# A minibinder for a putative porin from Marinobacter

The target is a putative porin from Marinobacter, possibly one domain of it.

Target sequence: MTEFLDQQQEEREARQAANAKAEQKAEKQAEQCKKLRARLKFLASVSTFYNINAQGERVYVNEAENAQIREDFREKVRKTCGNP

Starting binder: SERKRALRRAIRELRRLRDNVDKVSNAQALDRMLDIVVELSEKGIIGKIDGSGMSIRLMKAMVDPKVVSGKLSKDIVRRIIDVLIEMLEKALNS

Modelled complex:
Amino acid sequence: MTEFLDQQQEEREARQAANAKAEQKAEKQAEQCKKLRARLKFLASVSTFYNINAQGERVYVNEAENAQIREDFREKVRKTCGNP
Amino acid sequence: SERKRALRRAIRELRRLRDNVDKVSNAQALDRMLDIVVELSEKGIIGKIDGSGMSIRLMKAMVDPKVVSGKLSKDIVRRIIDVLIEMLEKALNS
């Protein structure tokens, strides 16, 4: 009798721990997606991108690279957070 | 003005981050930089960003700072912070 009740209690606690972990993961994902969408909106205010070369100078990307960088980011947000 | 005070506060925070960049991971520094500028943009304090542009390395960190952080020197991180400060100083004086 007691051994059976102990096993039932352990199974309930295991399910509760798994549910709590899943809820925490979902909350972290929602926070990440809120952050990514805010970053995507901020990106609309940025006109261009640069790298820093060996001489410490800013080297700006061309129009095709600019478009590709933006498309890659939109795709990553879509893959991480789903379609708009 | 509230806009100028917010810009001065953000610049001060970026300078503190730059001065203490050795005390945090590159991922933490990149993530903090992004949070600062994104917040200013959300509040409408900064608008279109001309002239300075944005680092490709900071751009890649927008999704996951850890993806780029292991390949960056602290000197490069400081340079990225300096460009953001320059951008905000231009906004402050416009």

Structures and binding effects alike are computer predictions here; nothing has been measured.

## 1. Positions 35, 42, 51 and 56

The starting design is the first parent. What happens when it takes D35K and E42Y in helix 2, G51E in a loop and I56E at the start of helix 3?

The mutant ranks far worse, so the parent stays. In the parent, binder Asp35 forms a salt bridge with the target's Arg39, and Ile56 sits against the target's Tyr50, Asn51, Val61 and Ile69. The mutant has no reliable predicted placement, so its new contacts can't be read. A likely factor is charge: Lys35 would face a positive arginine, and Glu56 would put a charge among largely nonpolar neighbors. The four substitutions can't be separated.

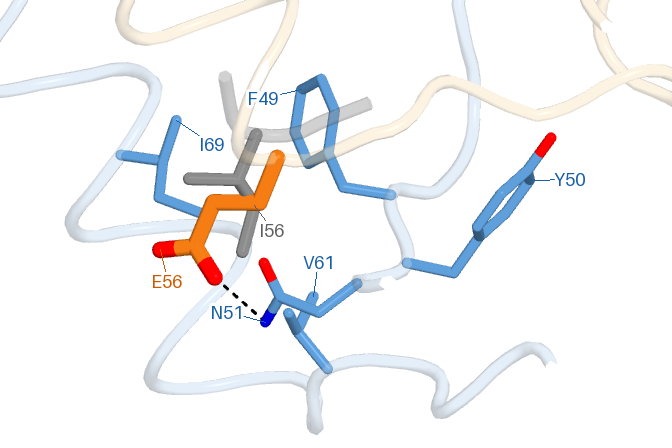
Old side chain in gray, new one in orange and target residues in blue: I56E near Phe49, Tyr50, Asn51, Val61 and Ile69. Each close-up shows one of several predicted models, with close polar atoms joined by dashes; the description keeps to bonds found in a majority of the models.

## 2. Positions 51, 52 and 53

Can three neighbors change together, with G51V and S52P in the loop and G53H in strand 1?

Predicted affinity is about level with the parent, which is kept. Val51 gives up a backbone hydrogen bond to the target's Tyr60 but touches Phe42. Pro52 pairs through its backbone with Ser47 and Thr48, and His53 rests on Thr48, Tyr50 and Tyr60, which Gly53 hardly reached. Meanwhile binder Ile49 loses its contacts with Phe42 and Val46 and a backbone bond with Ser45. Gains and losses may roughly cancel.

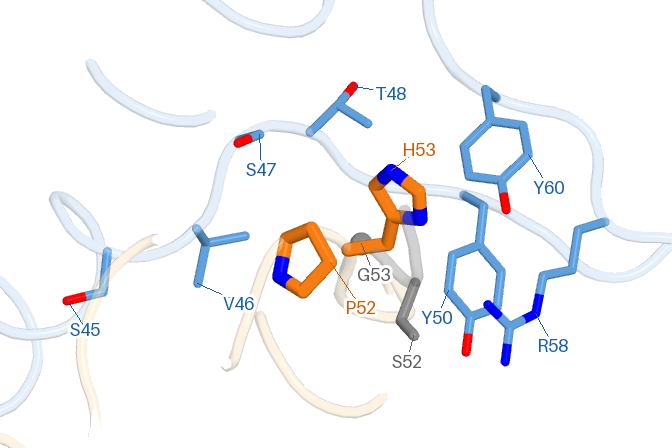
S52P and G53H near the target's Ser45, Val46, Ser47, Thr48, Tyr50, Arg58 and Tyr60.

## 3. Positions 59, 62, 79 and 86

How does the starting design respond to M59W and M62F in helix 3 with R79Y and E86I in helix 4?

This mutant comes out behind in the prediction, and the parent is unchanged. Trp59 keeps Met59's contacts with the target's Phe49, Ile69 and Phe73 and adds Leu43. Phe62 swaps side-chain contact with Arg39 and Phe73 for Phe42. In helix 4, Arg79 had bonded to the backbone of Gly56 and Glu86 had paired with Arg58; Tyr79 and Ile86 hold nothing steadily. Isoleucine has no charge to offer Arg58, which may contribute, but the whole pose also shifts.

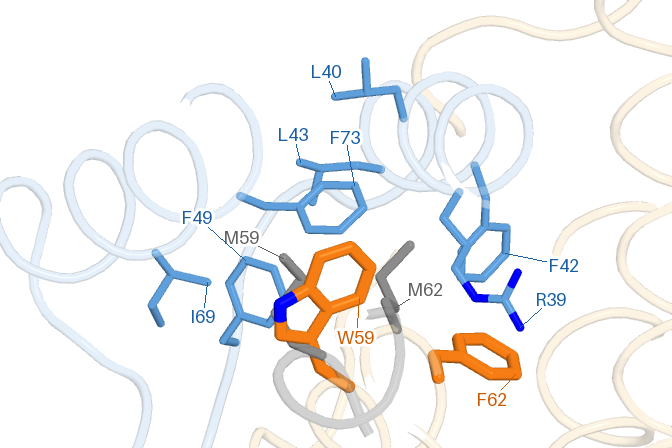
M59W and M62F near the target's Arg39, Leu40, Phe42, Leu43, Phe49, Ile69 and Phe73.

## 4. Positions 52, 53, 54 and 83

What do S52P and G53H do when joined by M54I in strand 1 and V83D in helix 4?

Computed binding goes up, and all four substitutions carry forward into a new parent. Pro52 pairs with the backbone of the target's Ser47, and His53 again covers Thr48, Tyr50 and Tyr60. Ile54 keeps the strand pairing with Thr48 and Tyr50 and the contacts with Val46 and Phe49, losing only Phe42. Val83 had touched Tyr50 and Arg58; Asp83 hydrogen-bonds to Tyr50 and forms a salt bridge with Arg58. That opposite charge plausibly helps, though no single substitution is isolated.

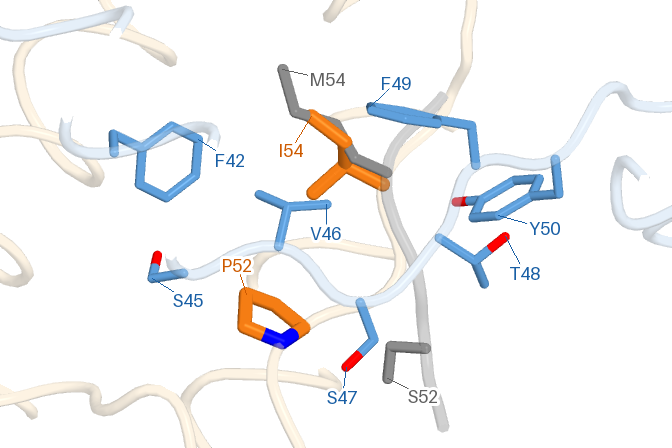
S52P and M54I near the target's Phe42, Ser45, Val46, Ser47, Thr48, Phe49 and Tyr50.

## 5. Positions 37, 38, 54 and 56

Does reshaping nonpolar side chains suit the new parent, with V37L and V38F in helix 2, I54V in strand 1 and I56F in helix 3?

The predicted effect is strongly negative, and the parent stays. Its Val37 touches the target's Phe42, Val38 touches Ala38, Arg39 and Phe42, and Ile56 reaches Phe49, Tyr50, Asn51, Val61 and Ile69. The mutant gets no trustworthy pose. All four replacements are still nonpolar, so polarity is no explanation; the larger phenylalanines may fit poorly, but that remains a guess.

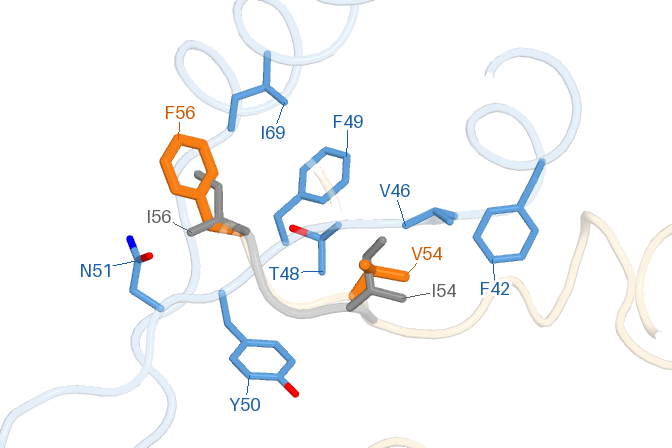
I54V and I56F near the target's Phe42, Val46, Thr48, Phe49, Tyr50, Asn51 and Ile69.

## 6. Positions 3, 37 and 84

What follows from three conservative substitutions, R3K in helix 1, V37L in helix 2 and L84V in helix 4?

The mutant ranks level with its parent, which is retained. Positions 3 and 84 have no steady target contact before or after. Leu37 touches the target's Phe42 just as Val37 did. Each substitution preserves charge or nonpolar character, which probably explains why so little moves.

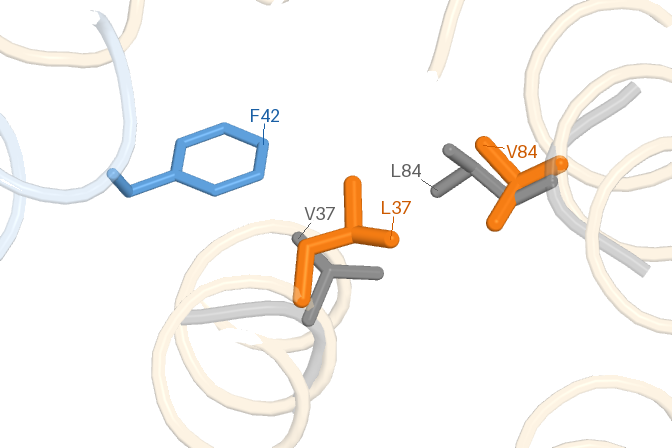
V37L and L84V, with the target's Phe42.

## 7. Positions 34, 46, 51 and 86

Would larger aromatic groups serve the parent, in a mutant with L34W in helix 2, I46F and G51H in the loop, and E86Q in helix 4?

Predicted affinity decreases greatly, and the parent remains. Yet Trp34 touches the target's Phe42 as well as Arg39, Phe46 gains Phe42, and His51 keeps a hydrogen bond to Ser47. The losses lie in charge: Gln86 drops Glu86's salt bridge with Arg58, and the unchanged Asp35 loses its own with Arg39. Glutamine is neutral, so the first loss is expected; how much it weighs in the result is unclear.

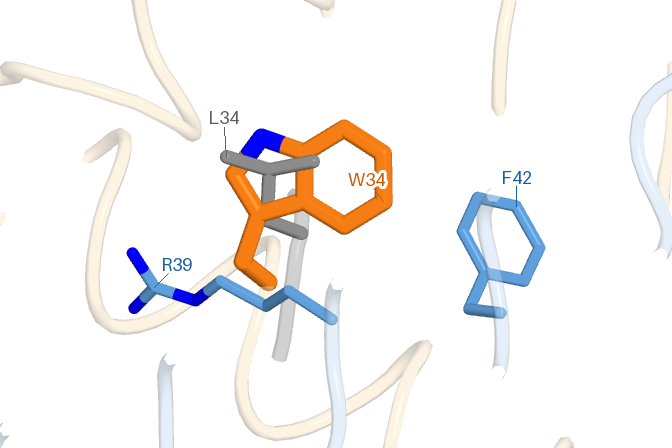
L34W near the target's Arg39 and Phe42.

## 8. Positions 31, 42, 62 and 63

What changes with D31E and E42M in helix 2 plus M62K and V63L in helix 3?

The mutant falls far behind the parent in the prediction and is dropped. Asp31 had salt bridges with the target's Lys35 and Arg39; Glu31, with the same charge on a longer side chain, holds neither. Met42 gains Ala38 and Lys41, while Leu63 keeps Phe73 and Lys76. Met62 had touched Arg39, Phe42 and Phe73, but Lys62 keeps only Arg39, beside a like charge. That repulsion may contribute.

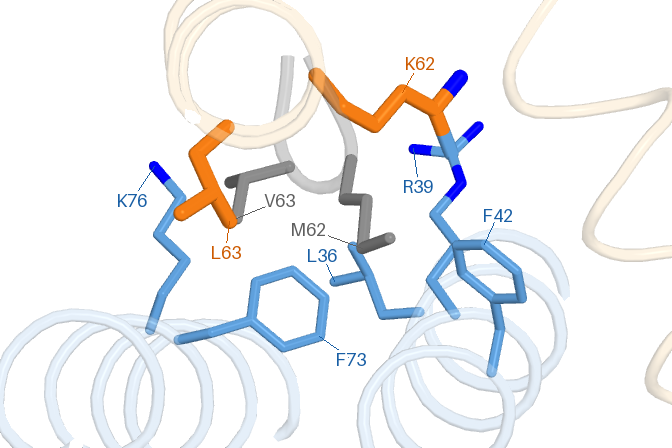
M62K and V63L near the target's Leu36, Arg39, Phe42, Phe73 and Lys76.

## 9. Positions 51, 56, 62 and 76

What becomes of the parent with G51V in the loop, I56A and M62A in helix 3, and I76T in helix 4?

This mutant ranks better, and all four substitutions join the new parent. Ala56 drops every side-chain contact Ile56 made but keeps the backbone pairing with the target's Tyr50. Ala62 keeps only Phe73, Val51 lightly meets Phe42, Ser45 and Val46, and position 76 stays without steady contact. Elsewhere, binder Lys60 gains a salt bridge with Glu65, and Asp31 a backbone hydrogen bond to Arg39. These contacts don't clearly account for the gain.

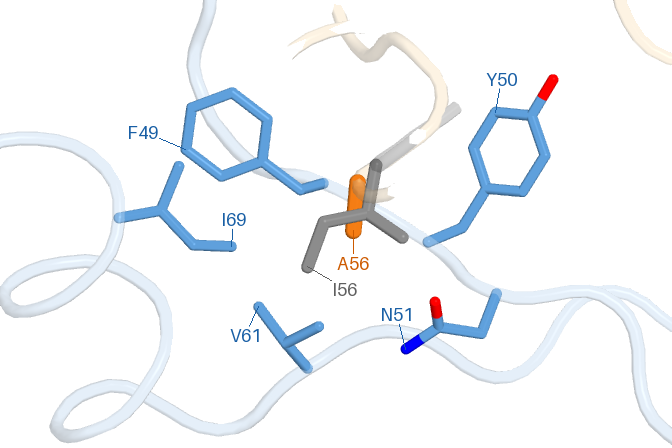
I56A near the target's Phe49, Tyr50, Asn51, Val61 and Ile69.

## 10. Positions 34, 48 and 56

Does restoring bulk at position 56 matter, when A56L comes with L34M in helix 2 and K48R in the loop?

Computed binding barely changes, and the parent stays. Leu56 regains the target's Phe49, Asn51 and Ile69 while keeping the Tyr50 backbone pairing. Met34 matches Leu34's contacts with Arg39 and Phe42. Arg48 still touches Ser45 and adds hydrogen bonds to Ser47 and to the backbone of Ala44 and Ser45. Against this, Lys60 loses its salt bridge with Glu65, which may offset some gains.

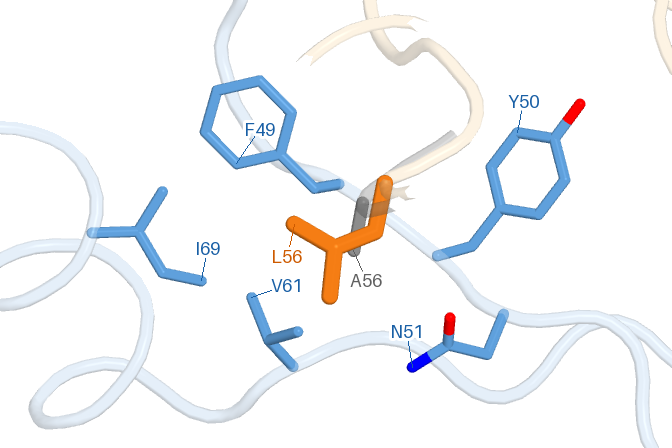
A56L near the target's Phe49, Tyr50, Asn51, Val61 and Ile69.

## 11. Positions 34, 52 and 54

What if L34I in helix 2 is combined with P52S and I54M, which return the loop and strand to their starting residues?

The prediction puts mutant and parent about even, so the parent is kept. Ile34 holds the target's Arg39 but not Phe42. Ser52 keeps the backbone pairing with Ser47 and Thr48, and Met54 keeps its own with Thr48 and Tyr50, trading Phe49 for Val46. All three positions retain their broad character, which fits a small effect.

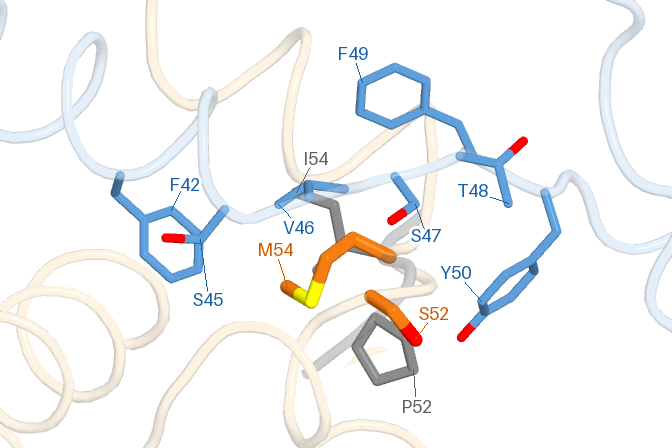
P52S and I54M near the target's Phe42, Ser45, Val46, Ser47, Thr48, Phe49 and Tyr50.

## 12. Positions 31, 34, 51 and 62

How does the parent take D31R and L34N in helix 2, V51I in the loop and A62L in helix 3?

It ranks far worse and is set aside. Arg31 loses Asp31's salt bridges with the target's Lys35 and Arg39, as a positive charge would. Asn34 scarcely meets Arg39 and misses Phe42. Ile51 gains firmer contacts with Phe42, Ser45 and Val46, and Leu62 touches Phe42, but the pose shifts and Asp35 loses Arg39 too. Reversed charge at position 31 is a plausible cause, not an isolated one.

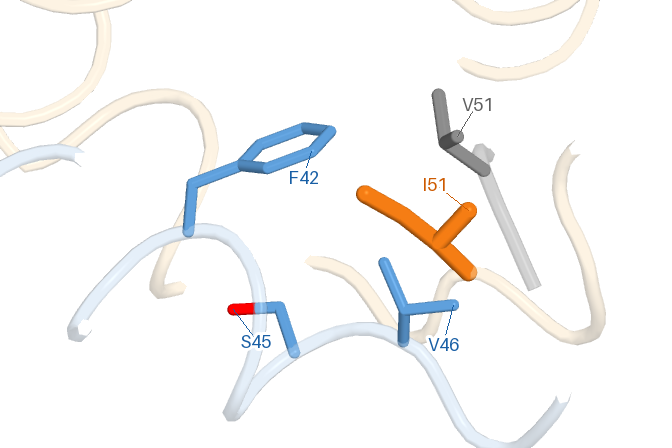
V51I near the target's Phe42, Ser45 and Val46.

## 13. Positions 54, 55, 56 and 83

Can the strand and its surroundings accept I54L, S55F, A56M and D83S?

The predicted effect is heavily negative, leaving the parent in place. Leu54 loses the backbone pairing with the target's Thr48 and Tyr50, and Phe55 loses Ser55's contact with Tyr50. Met56 gains Leu43, Phe49, Ile69 and Phe73. Ser83 still hydrogen-bonds to Tyr50 and Arg58, but being uncharged it can't form Asp83's salt bridge. The pose moves as well, so the cause can't be assigned to one residue.

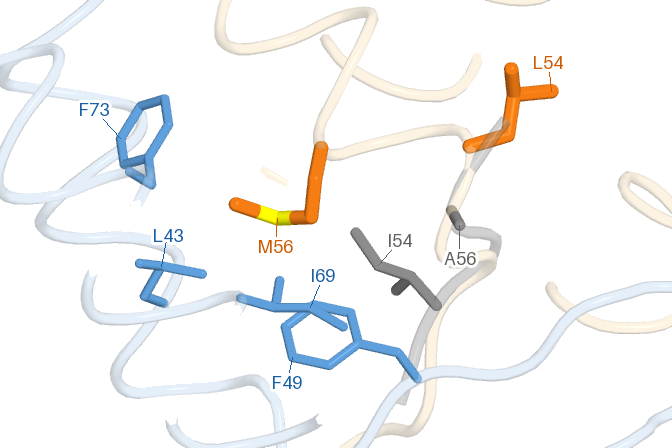
I54L and A56M, the old binder laid onto the new pose, near the target's Leu43, Phe49, Ile69 and Phe73.

## 14. Positions 37, 49 and 59

What do V37L in helix 2, I49K in the loop and M59F in helix 3 do together?

Predicted affinity increases, and the three substitutions enter the new parent. Leu37 keeps the target's Phe42, and position 49 has no steady contact either way. Met59 had touched Leu43, Phe49 and Phe73; Phe59 gives up Phe49 but adds Arg39 and Phe42. An aromatic ring among aromatic neighbors may help, although the trio was tested only as a set.

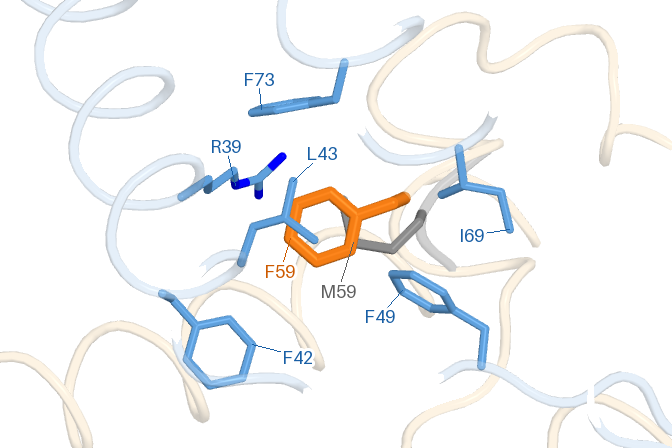
M59F near the target's Arg39, Phe42, Leu43, Phe49, Ile69 and Phe73.

## 15. Positions 31, 35, 52 and 59

What is left when D31F and D35A remove two helix 2 acids, alongside P52E in the loop and F59A in helix 3?

Computed binding goes down sharply, and the parent stays. Its Asp31 and Asp35 each form salt bridges with the target's Lys35 and Arg39, and Phe59 covers Arg39, Phe42, Leu43 and Phe73. No dependable pose emerges for the mutant. Neither phenylalanine nor alanine can replace the lost negative charges, a likely part of the problem.

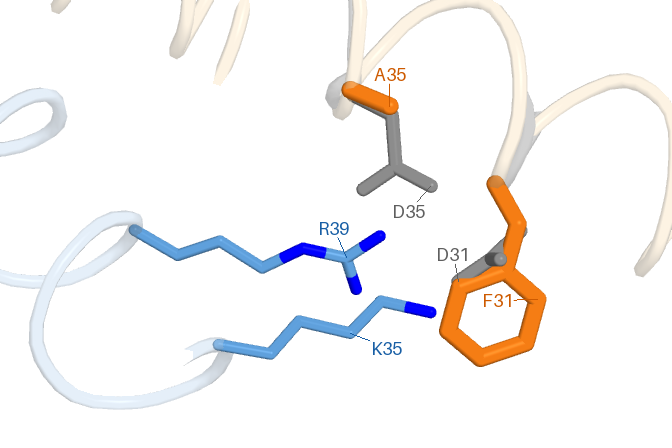
D31F and D35A, the variant laid onto the earlier design's pose, near the target's Lys35 and Arg39.

## 16. Positions 42, 48, 54 and 59

How does the parent fare with E42R in helix 2, K48A in the loop, I54T in strand 1 and F59T in helix 3?

The mutant ranks worse, and nothing carries forward. Ala48 still touches the target's Ser45, and Thr54 keeps all of Ile54's contacts, including the strand pairing. Thr59 loses Arg39 and Phe42 but regains Phe49, while Lys60 loses its salt bridge with Glu65. Threonine is smaller and more polar than phenylalanine, which may weaken this nonpolar patch.

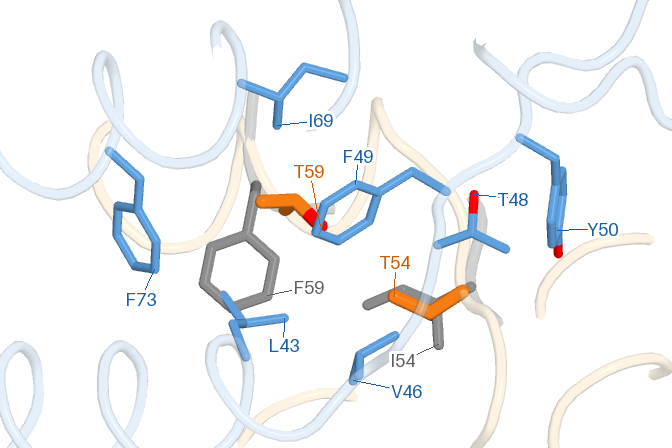
I54T and F59T near the target's Leu43, Val46, Thr48, Phe49, Tyr50, Ile69 and Phe73.

## 17. Positions 54, 59, 60 and 63

Would I54W in strand 1 suit the parent, together with F59L, K60R and V63T in helix 3?

It comes out far behind in the prediction, and the parent stands. Trp54 keeps the strand pairing but loses the target's Val46. Leu59 loses Arg39, Phe42 and Phe73, perhaps because it is smaller than phenylalanine. Arg60 preserves Lys60's contacts, whereas Thr63 loses Asp72 and a backbone hydrogen bond to Lys76. Glu86 also loses its salt bridge with Arg58.

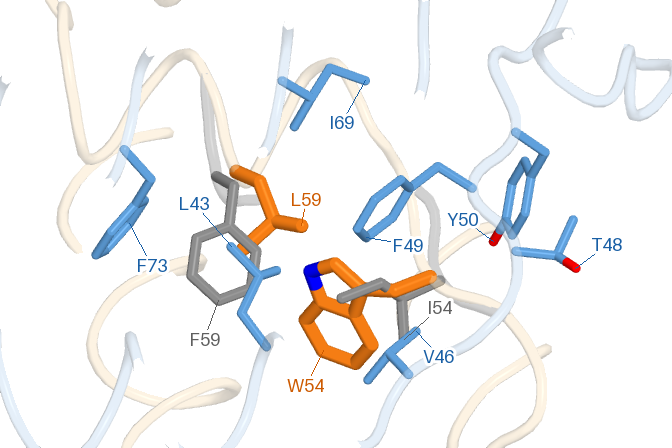
I54W and F59L near the target's Leu43, Val46, Thr48, Phe49, Tyr50, Ile69 and Phe73.

## The best design

The parent from mutant 14 is the overall best, and it ranks far better than the starting design. It carries V37L, I49K, G51V, S52P, G53H, M54I, I56A, M59F, M62A, I76T and V83D.

Final binder: SERKRALRRAIRELRRLRDNVDKVSNAQALDRMLDILVELSEKGIIGKKDVPHISARLFKAAVDPKVVSGKLSKDTVRRIIDDLIEMLEKALNS

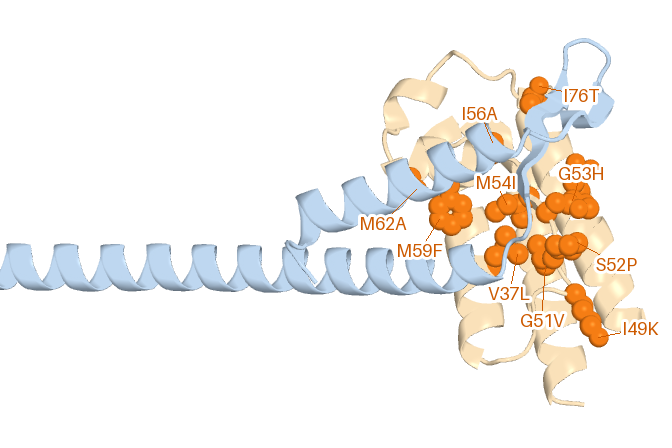
The whole final complex, with the target pale blue, the binder pale orange and the side chains that differ from the start shown as orange spheres.

## What this target wants from a binder

The predictions favor negative charge facing the target's positive residues: Asp31 and Asp35 toward Lys35 and Arg39, and Asp83 and Glu86 toward Arg58. Every mutant that altered Asp31, Asp35 or Glu86, or replaced Asp83, fell behind, though always with other changes present.

Around Phe42, Leu43 and Phe73, they favor nonpolar side chains. At position 59, phenylalanine arrived in a better mutant, while tryptophan, alanine, threonine and leucine appeared in worse ones. Position 34 tolerates leucine, methionine or isoleucine.

The strand at position 54 should keep its backbone pairing with Thr48 and Tyr50; isoleucine and methionine both serve. Position 56 needs little bulk, since alanine and leucine rank about equally in context. Best avoided are positive charge near Arg39 and loss of the acids near Arg58. More contacts alone are no guide: several mutants gained them and still ranked far worse.